The target is a lasso peptide biosynthesis PqqD family chaperone from Streptomyces.

Target sequence: MRLAQSVSTLDTDDGTVLLHERDGKFYQLNATGSEVLSRLLAGERLPDVVSGIAERSGAVRETVHRDVTALIDRLRGAGLVAP

Starting minibinder sequence: MSKREKARIILEAFKESGGNREKAFKKIEEIIEEMEDEEDREALILMLEKMKEGFNLLKKRFYFGILPLN

A model of the two together, with the target as the first chain:
Amino acid sequence: MRLAQSVSTLDTDDGTVLLHERDGKFYQLNATGSEVLSRLLAGERLPDVVSGIAERSGAVRETVHRDVTALIDRLRGAGLVAP
Amino acid sequence: MSKREKARIILEAFKESGGNREKAFKKIEEIIEEMEDEEDREALILMLEKMKEGFNLLKKRFYFGILPLN
Repeated sequence: MRLAQSVSTLDTDDGTVLLHERDGKFYQLNATGSEVLSRLLAGERLPDVVSGIAERSGAVRETVHRDVTALIDRLRGAGLVAP
Repeated sequence: MSKREKARIILEAFKESGGNREKAFKKIEEIIEEMEDEEDREALILMLEKMKEGFNLLKKRFYFGILPLN
């Protein structure tokens, strides 16, 4: 997974800000969303990202997987990431 | 001023502030005060207000949040 061509990002104290430069759409991720994005962009596999978050948060892995998948679908639907 | 240009102002404010939210907001507020075009000012004010709300809402979420700001 990688950022779409025309997307700029900036890390903030509380997460990540993303600009889709072509249409001027602007998005904000919280800290956990920022972690998911960062780890997937670094080439980590989805199961490993999910496991790491579940261990750290104490959340049920299946719930984490569902929520991570939903985030990825939103990122794709907004045109922020590419396969 | 286009939507892209307005969003770029916000991104640059964060860059200049090292990602510090409060410093970035202050810089954006100063830019807004100096703008003469009423429509551009109102658009940036709305974007800034949505950003401030978004930071608060996303901070309270336990799991992953993504929020459009405009």

All structures and binding effects here were computed rather than measured, and could be mistaken.

The first trial made F62S and L69V in the binder's C-terminal tail. Phe62 had only grazed target Thr32, while Leu69 paired its backbone with target Phe26 and lay against Phe26, Tyr27 and Gln28. The predicted interaction gained considerable strength over the starting design, and this variant became the parent. Val69 kept the same partners and Ser62 just brushed target Asp67, so the contacts hardly explain the gain.

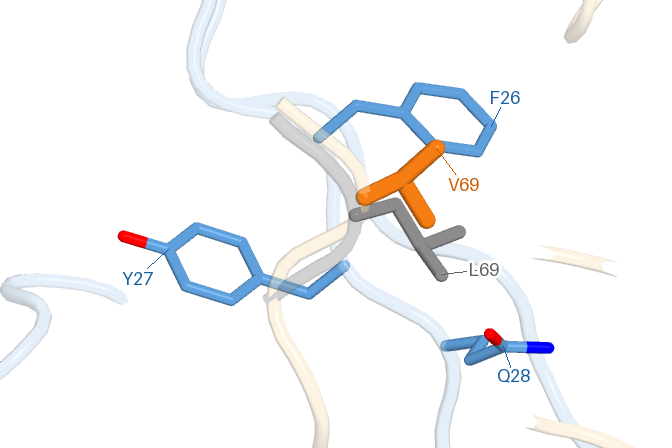
L69V beside target Phe26, Tyr27 and Gln28, with the old side chain gray, the new one orange and target residues blue. These views use one predicted model apiece and draw its polar contacts as dashes; some don't hold up in repeat predictions, and the text doesn't count them.

Trial 2 combined I10L and L11F in helix 1 with F64P in the tail. Binder Ile10 had touched target Phe26, Leu11 had touched target Leu19 and Phe26, and Phe64 had covered a helical patch including target Thr32, Val36, Val68 and Leu71. Relative to the parent, the variant was predicted to bind far better, and all three changes were carried forward. Binder Leu10 stayed on Phe26, Pro64 kept most of the patch, and Phe11 added target Ser8, Thr9, Leu10 and Val17. Wider coverage of the sheet or a stiffer loop may have helped.

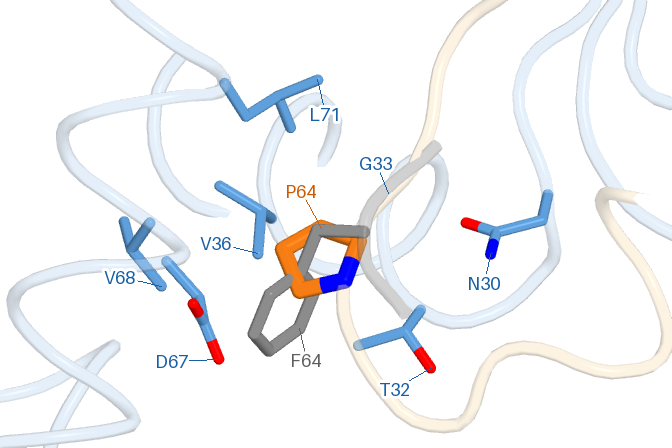
F64P among target Thr32, Val36, Asp67, Val68 and Leu71.

Trial 3 made L10I, F14S and M51Y. All three old side chains had met target Phe26, with Phe14 also covering target Thr12 and Val17, and Met51 target Gln28. With these changes, the predicted affinity fell. Tyr51 reached target Val17, but Ser14 gave up the ring's contacts, probably leaving a hydrophobic surface poorly covered.

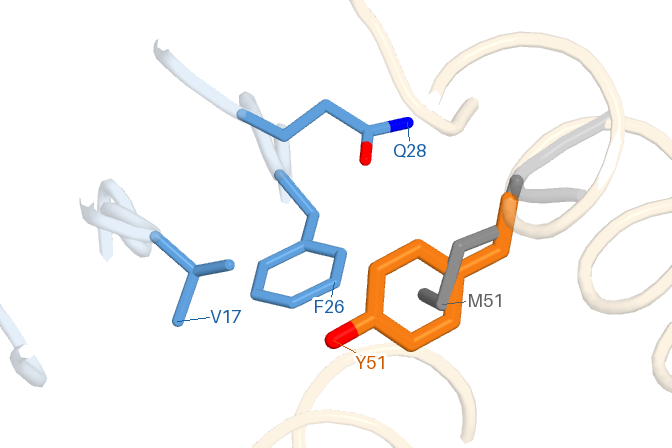
M51Y with target Val17, Phe26 and Gln28.

In trial 4, F55Y changed a helix 3 residue resting on target Asp14, and L67D a strand residue paired with the backbone of target Gln28. When they were modeled, the stability of the complex was essentially unaffected, and the parent stayed. Each new side chain hydrogen-bonded to the old residue's partner, perhaps only repaying the cost of shedding water.

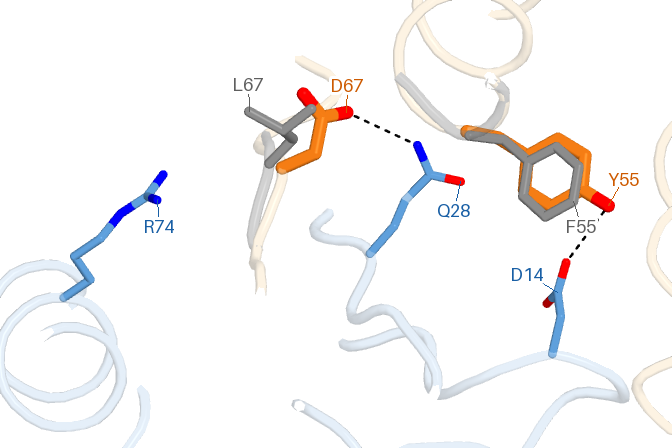
L67D and F55Y with target Asp14, Gln28 and Arg74.

Trial 5 paired F11L with I66E. Binder Phe11 had spanned the target's sheet, and Ile66 had nestled among target Tyr27, Leu29, Leu71 and Arg74. In short, the prediction was much worse binding. No reliable bound arrangement emerged, so there were no new contacts to read. A carboxylate in that largely hydrophobic pocket seems the likelier culprit.

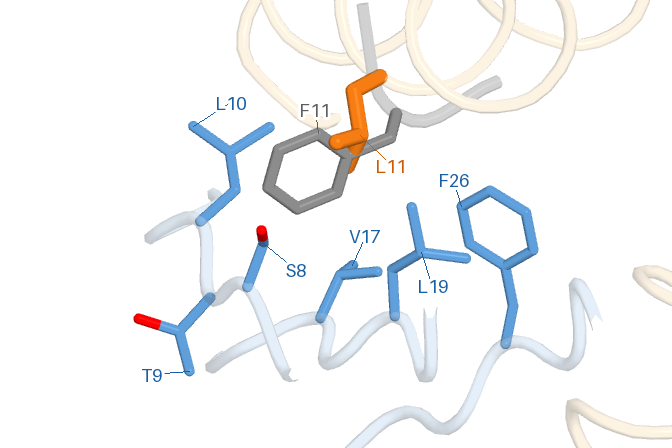
F11L with target Ser8, Thr9, Leu10, Val17, Leu19 and Phe26.

Trial 6 put R4E and A7E into helix 1, where Arg4 had lain against target Arg22 and Gly24, and Ala7 against Gly24. Swapped into the parent, the pair severely impaired predicted binding. Glu4 lost target Arg22, while Glu7 hydrogen-bonded to the backbone of target Lys25 and Phe26. Binder Lys3 lost its packing, suggesting that the longer residue at position 7 disturbed a close fit.

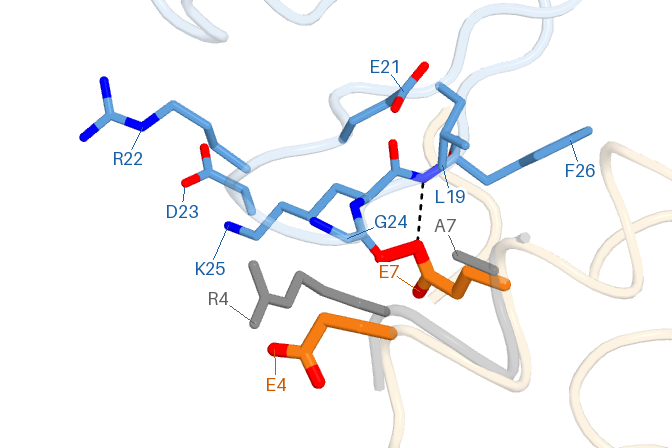
A7E and R4E near target Arg22, Gly24, Lys25 and Phe26.

Trial 7 tried S62E and G65A, at loop residues whose backbones bonded to target Thr32 and Asn30, respectively. The modeled interaction kept about the strength of the parent, which was retained. Both new residues preserved those bonds, as seems reasonable for contacts made by the main chain.

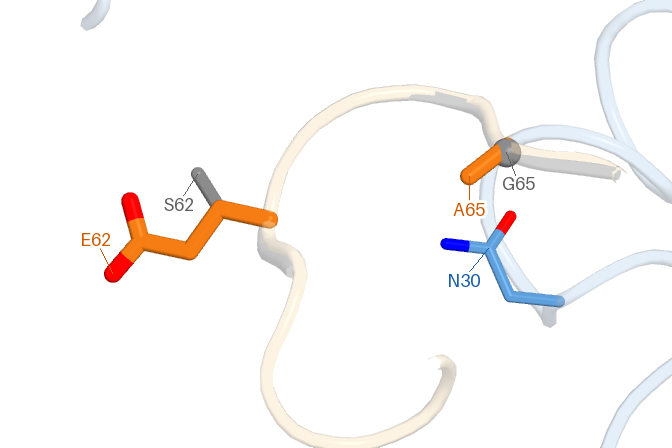
G65A and S62E with target Asn30.

Trial 8 brought together F14V, P64F and I66L. Binder Phe14 had covered target Thr12, Val17 and Phe26, Pro64 the helical patch, and Ile66 the neighboring pocket. The variant was expected to bind far worse than the parent. Val14 reached only target Leu10, Phe64 added target Gly33 and Ile53, and Leu66 traded target Leu71 for Leu75 and Leu80. Losing the ring at 14 plausibly hurt, though the three effects cannot be separated.

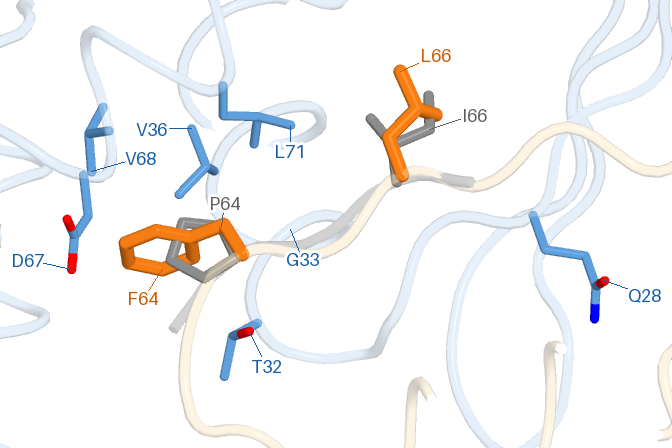
P64F and I66L with target Gln28, Thr32, Val36 and Leu71.

In trial 9, F14V came with P68K, replacing the ring over the target's sheet and a strand proline that lay on target Tyr27. The computed affinity dropped sharply. Val14 again met only target Leu10, and Lys68 kept Tyr27 but sat near target Lys25. Charge repulsion may have compounded the lost packing.

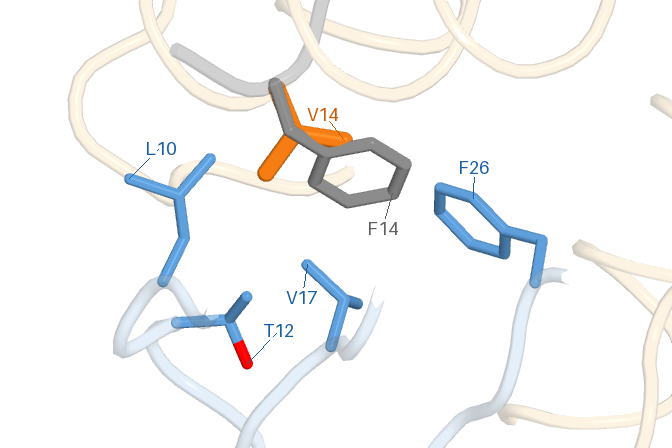
F14V with target Leu10, Thr12, Val17 and Phe26.

Trial 10 combined F14V and P64F, at the sheet and helical patch, with S17A, where the binder's serine had no consistent contact. In the model, the complex was destabilized. Ala17 made no lasting contact either, and Phe64 spread further over the patch than proline had. That apparently could not offset Val14 letting go of target Thr12, Val17 and Phe26, and losing the proline may have carried its own cost.

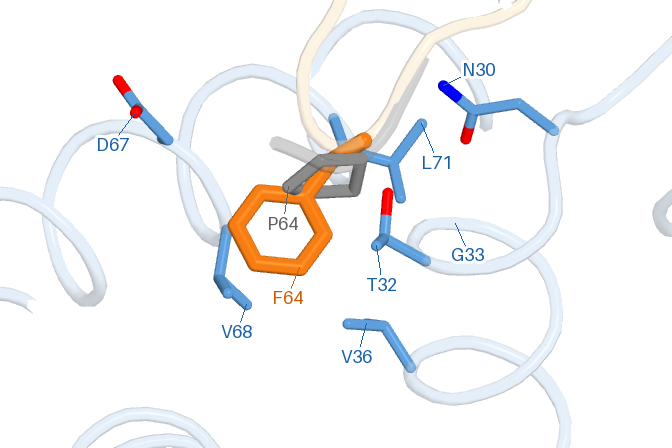
P64F with target Thr32, Gly33, Val36, Val68 and Leu71.

Trial 11 made A7V and S62D. Binder Ala7 had sat against target Gly24, and the Ser62 backbone had bonded to target Thr32. The prediction came down to much weaker binding. Val7 added target Leu19 and Phe26, while Asp62 lost the hydrogen bond. Despite its extra contacts, the branched valine may have wedged the helix out of position, since binder Arg4 left target Arg22.

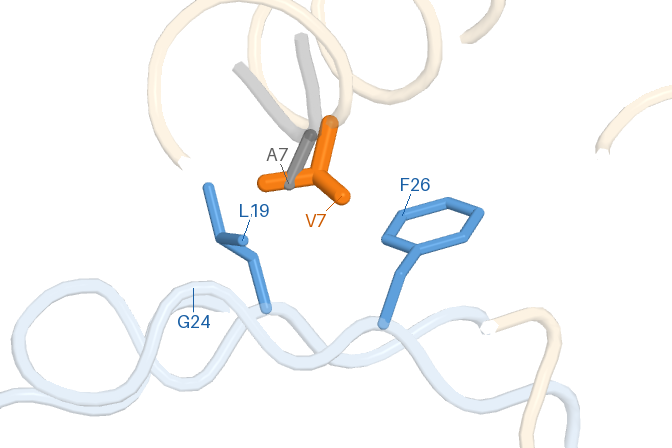
A7V with target Leu19, Gly24 and Phe26.

Trial 12 changed loop neighbors with Y63Q and P64L. Binder Tyr63 had leaned on target Asp67, and Pro64 on the helical patch. Placed in the parent, these changes greatly impaired modeled binding. Leu64 touched the same residues as proline, while Gln63 kept its backbone bond to target Asn30 but lost Asp67. The loop may need the tyrosine's packing, the proline's rigidity, or both.

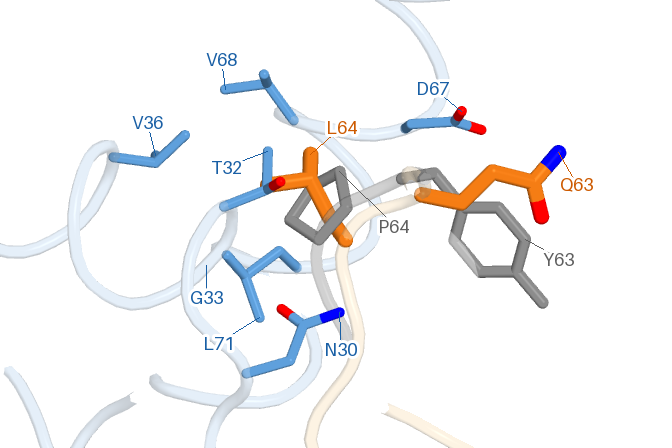
P64L and Y63Q with target Asn30, Thr32, Val36 and Asp67.

Trial 13 made F11L, K15R and N20L. Binder Phe11 had stretched across the sheet, whereas Lys15 and Asn20 had only skimmed target Leu10 and Asp13, respectively. The predicted interaction was about as strong as the parent's, and the changes were not kept. Leu11 held just target Leu19 and Phe26, but Arg15 and Leu20 settled onto their neighbors, possibly compensating. This points further toward I66E as the main problem in trial 5.

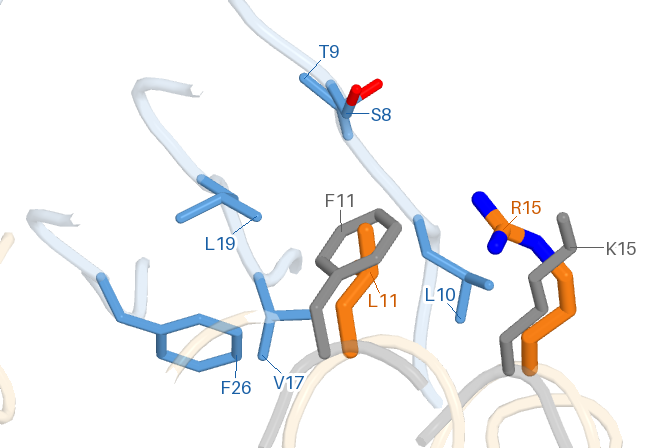
F11L and K15R with target Leu10, Val17, Leu19 and Phe26.

Trial 14 joined A7H, at the contact with target Gly24, to V69Y, where valine had rested on target Phe26 and Gln28. Relative to the parent, predicted binding was far worse. His7 hydrogen-bonded to the Gly24 backbone and Tyr69 to Gln28, yet binder Lys3 came away from the target. Crowding at position 7 is again a plausible reading.

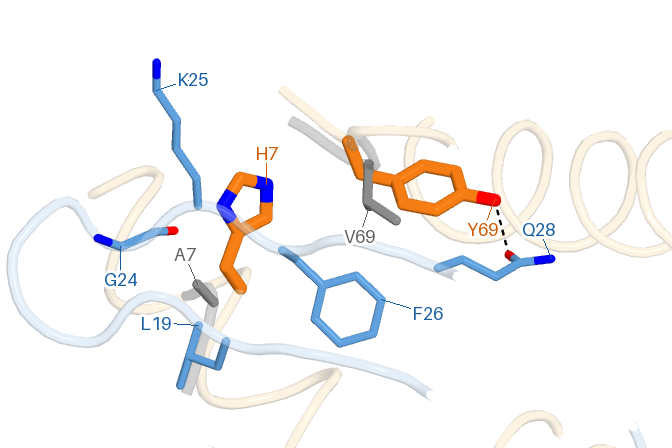
V69Y and A7H with target Gly24, Phe26 and Gln28.

Trial 15 introduced F14M, R21M and V69E. Binder Phe14 had covered target Thr12, Val17 and Phe26, Arg21 had formed a salt bridge with target Asp14, and Val69 had paired with the Phe26 backbone. The computed affinity fell steeply. Met14 lost Thr12, Met21 touched it but lacked the salt bridge, and Glu69 abandoned the pairing for a salt bridge with target Arg74. One new ion pair was probably a poor exchange for those anchors.

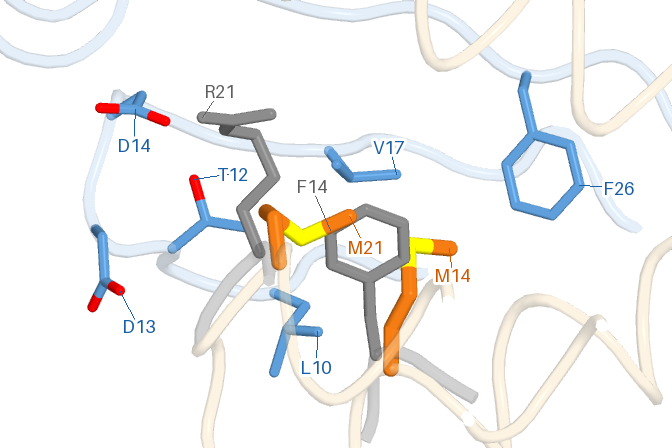
F14M and R21M with target Thr12, Asp14, Val17 and Phe26.

Trial 16 tested K15W and L58F. Binder Lys15 had grazed target Leu10, and Leu58 in helix 3 had contacted target Gln28 and Asn30. The modeled complex became less stable. Trp15 lay on target Leu10, but Phe58 lost both Gln28 and the backbone bond to Asn30, suggesting that the rigid ring fitted less well than leucine.

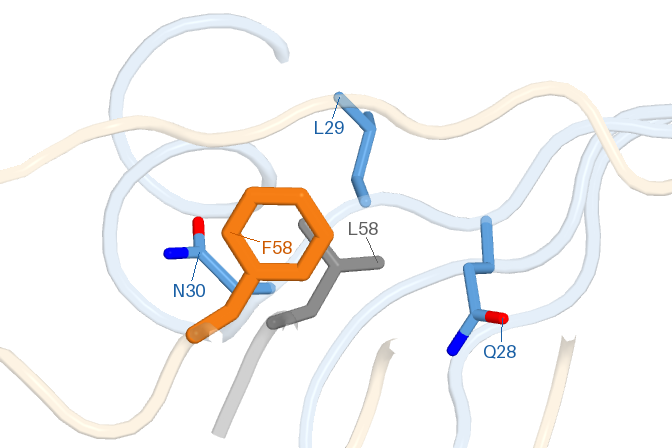
L58F with target Gln28, Leu29 and Asn30.

Trial 17 made R4F and G65S, where binder Arg4 had touched target Arg22 and Gly24, and the Gly65 backbone had bonded to target Asn30. In brief, better binding was predicted, and the variant became the parent. Ser65 kept those bonds, and Phe4 lay along target Arg22, Asp23 and Gly24. Replacing a positive charge beside Arg22 with a flat ring may have helped, though neither change was tested alone.

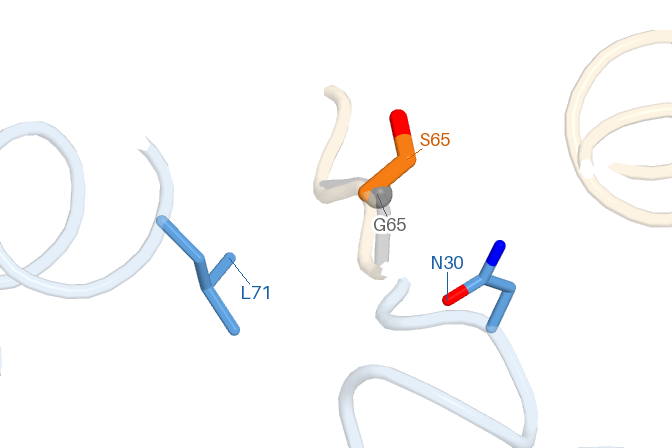
G65S with target Asn30 and Leu71.

Trial 18 combined L10I and G19S. Binder Leu10 had rested on target Phe26, and Gly19, in the loop after helix 1, had bonded to the backbone of target Asp13. Introduced into the parent, the pair weakened predicted binding greatly. Both contacts survived and Ser19 added a bond to the target's Asp11 backbone, but binder Phe14 lost Phe26 and binder Arg21 its bond to Asp13. Either a β-branched residue in the helix or the loss of glycine's flexibility could have shifted this region.

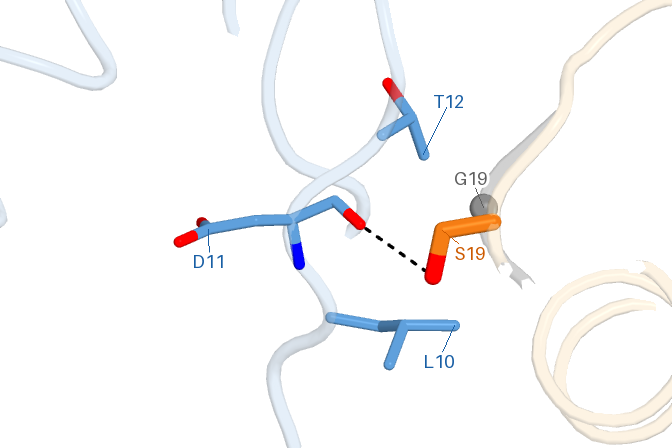
G19S with target Leu10, Asp11 and Thr12.

Trial 19 made A7G, R61S and N70M. Binder Ala7 had touched target Gly24, the Arg61 backbone had bonded to target Asn30, and Asn70 had bonded to the backbone of target Gly24 and Phe26. The predicted interaction lost much strength against the parent. Ser61 kept its bond, but Gly7 scarcely reached the target, and Met70 lay on target Gly24 and Lys25 without hydrogen bonds. Losing the alanine's methyl, the asparagine's amide or both probably loosened this corner.

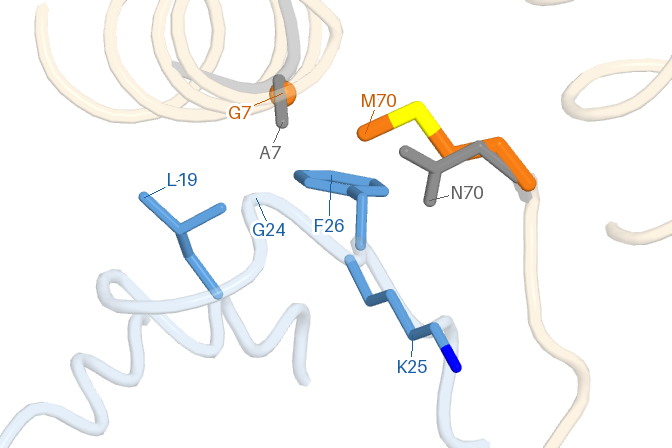
N70M and A7G with target Leu19, Gly24, Lys25 and Phe26.

The best design overall came from trial 17. It carried R4F, I10L, L11F, F62S, F64P, G65S and L69V, and was predicted to bind far better than the start, with a confidently modeled interface.

Final sequence: MSKFEKARILFEAFKESGGNREKAFKKIEEIIEEMEDEEDREALILMLEKMKEGFNLLKKRSYPSILPVN

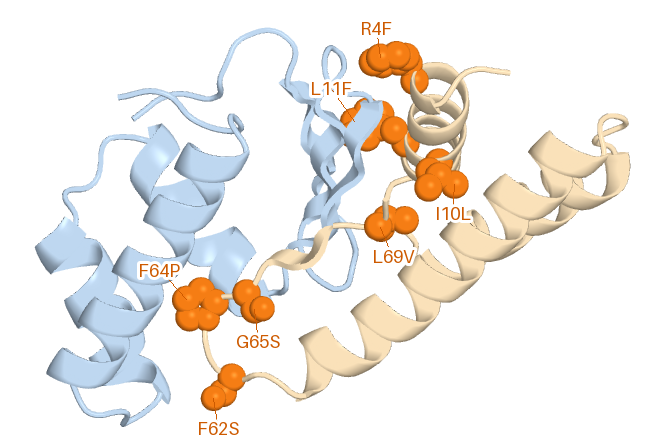
The final complex, with the target pale blue, the binder pale orange and side chains that differ from the start as orange spheres.

For this target, the predictions favor a binder that lays a hydrophobic helix face over the sheet around target Val17, Leu19 and Phe26. On the binder, that means leucine at 10 and phenylalanine at 11 and 14, although leucine at 11 was tolerated alongside other changes. Every variant that replaced Phe14 or Ala7 fared worse, with alanine apparently the size that suits the approach to target Gly24. At the edges, the favored design has Phe4 beside target Arg22, Gly19 against target Asp13, and Arg21 paired with target Asp14.

The predictions also favor a tail whose backbone bonds to target Phe26, Gln28 and Asn30, supported by binder Leu58 and Tyr63, with Pro64 on the helical patch, Ile66 in the hydrophobic pocket, a compact Val69 and a hydrogen-bonding Asn70. They argue against charge at binder positions 66, 68 and 69, extra bulk at 7 and 58, and trading established packing or backbone pairing for new polar contacts. Because the changes always came in groups, each of these single-position preferences remains an inference.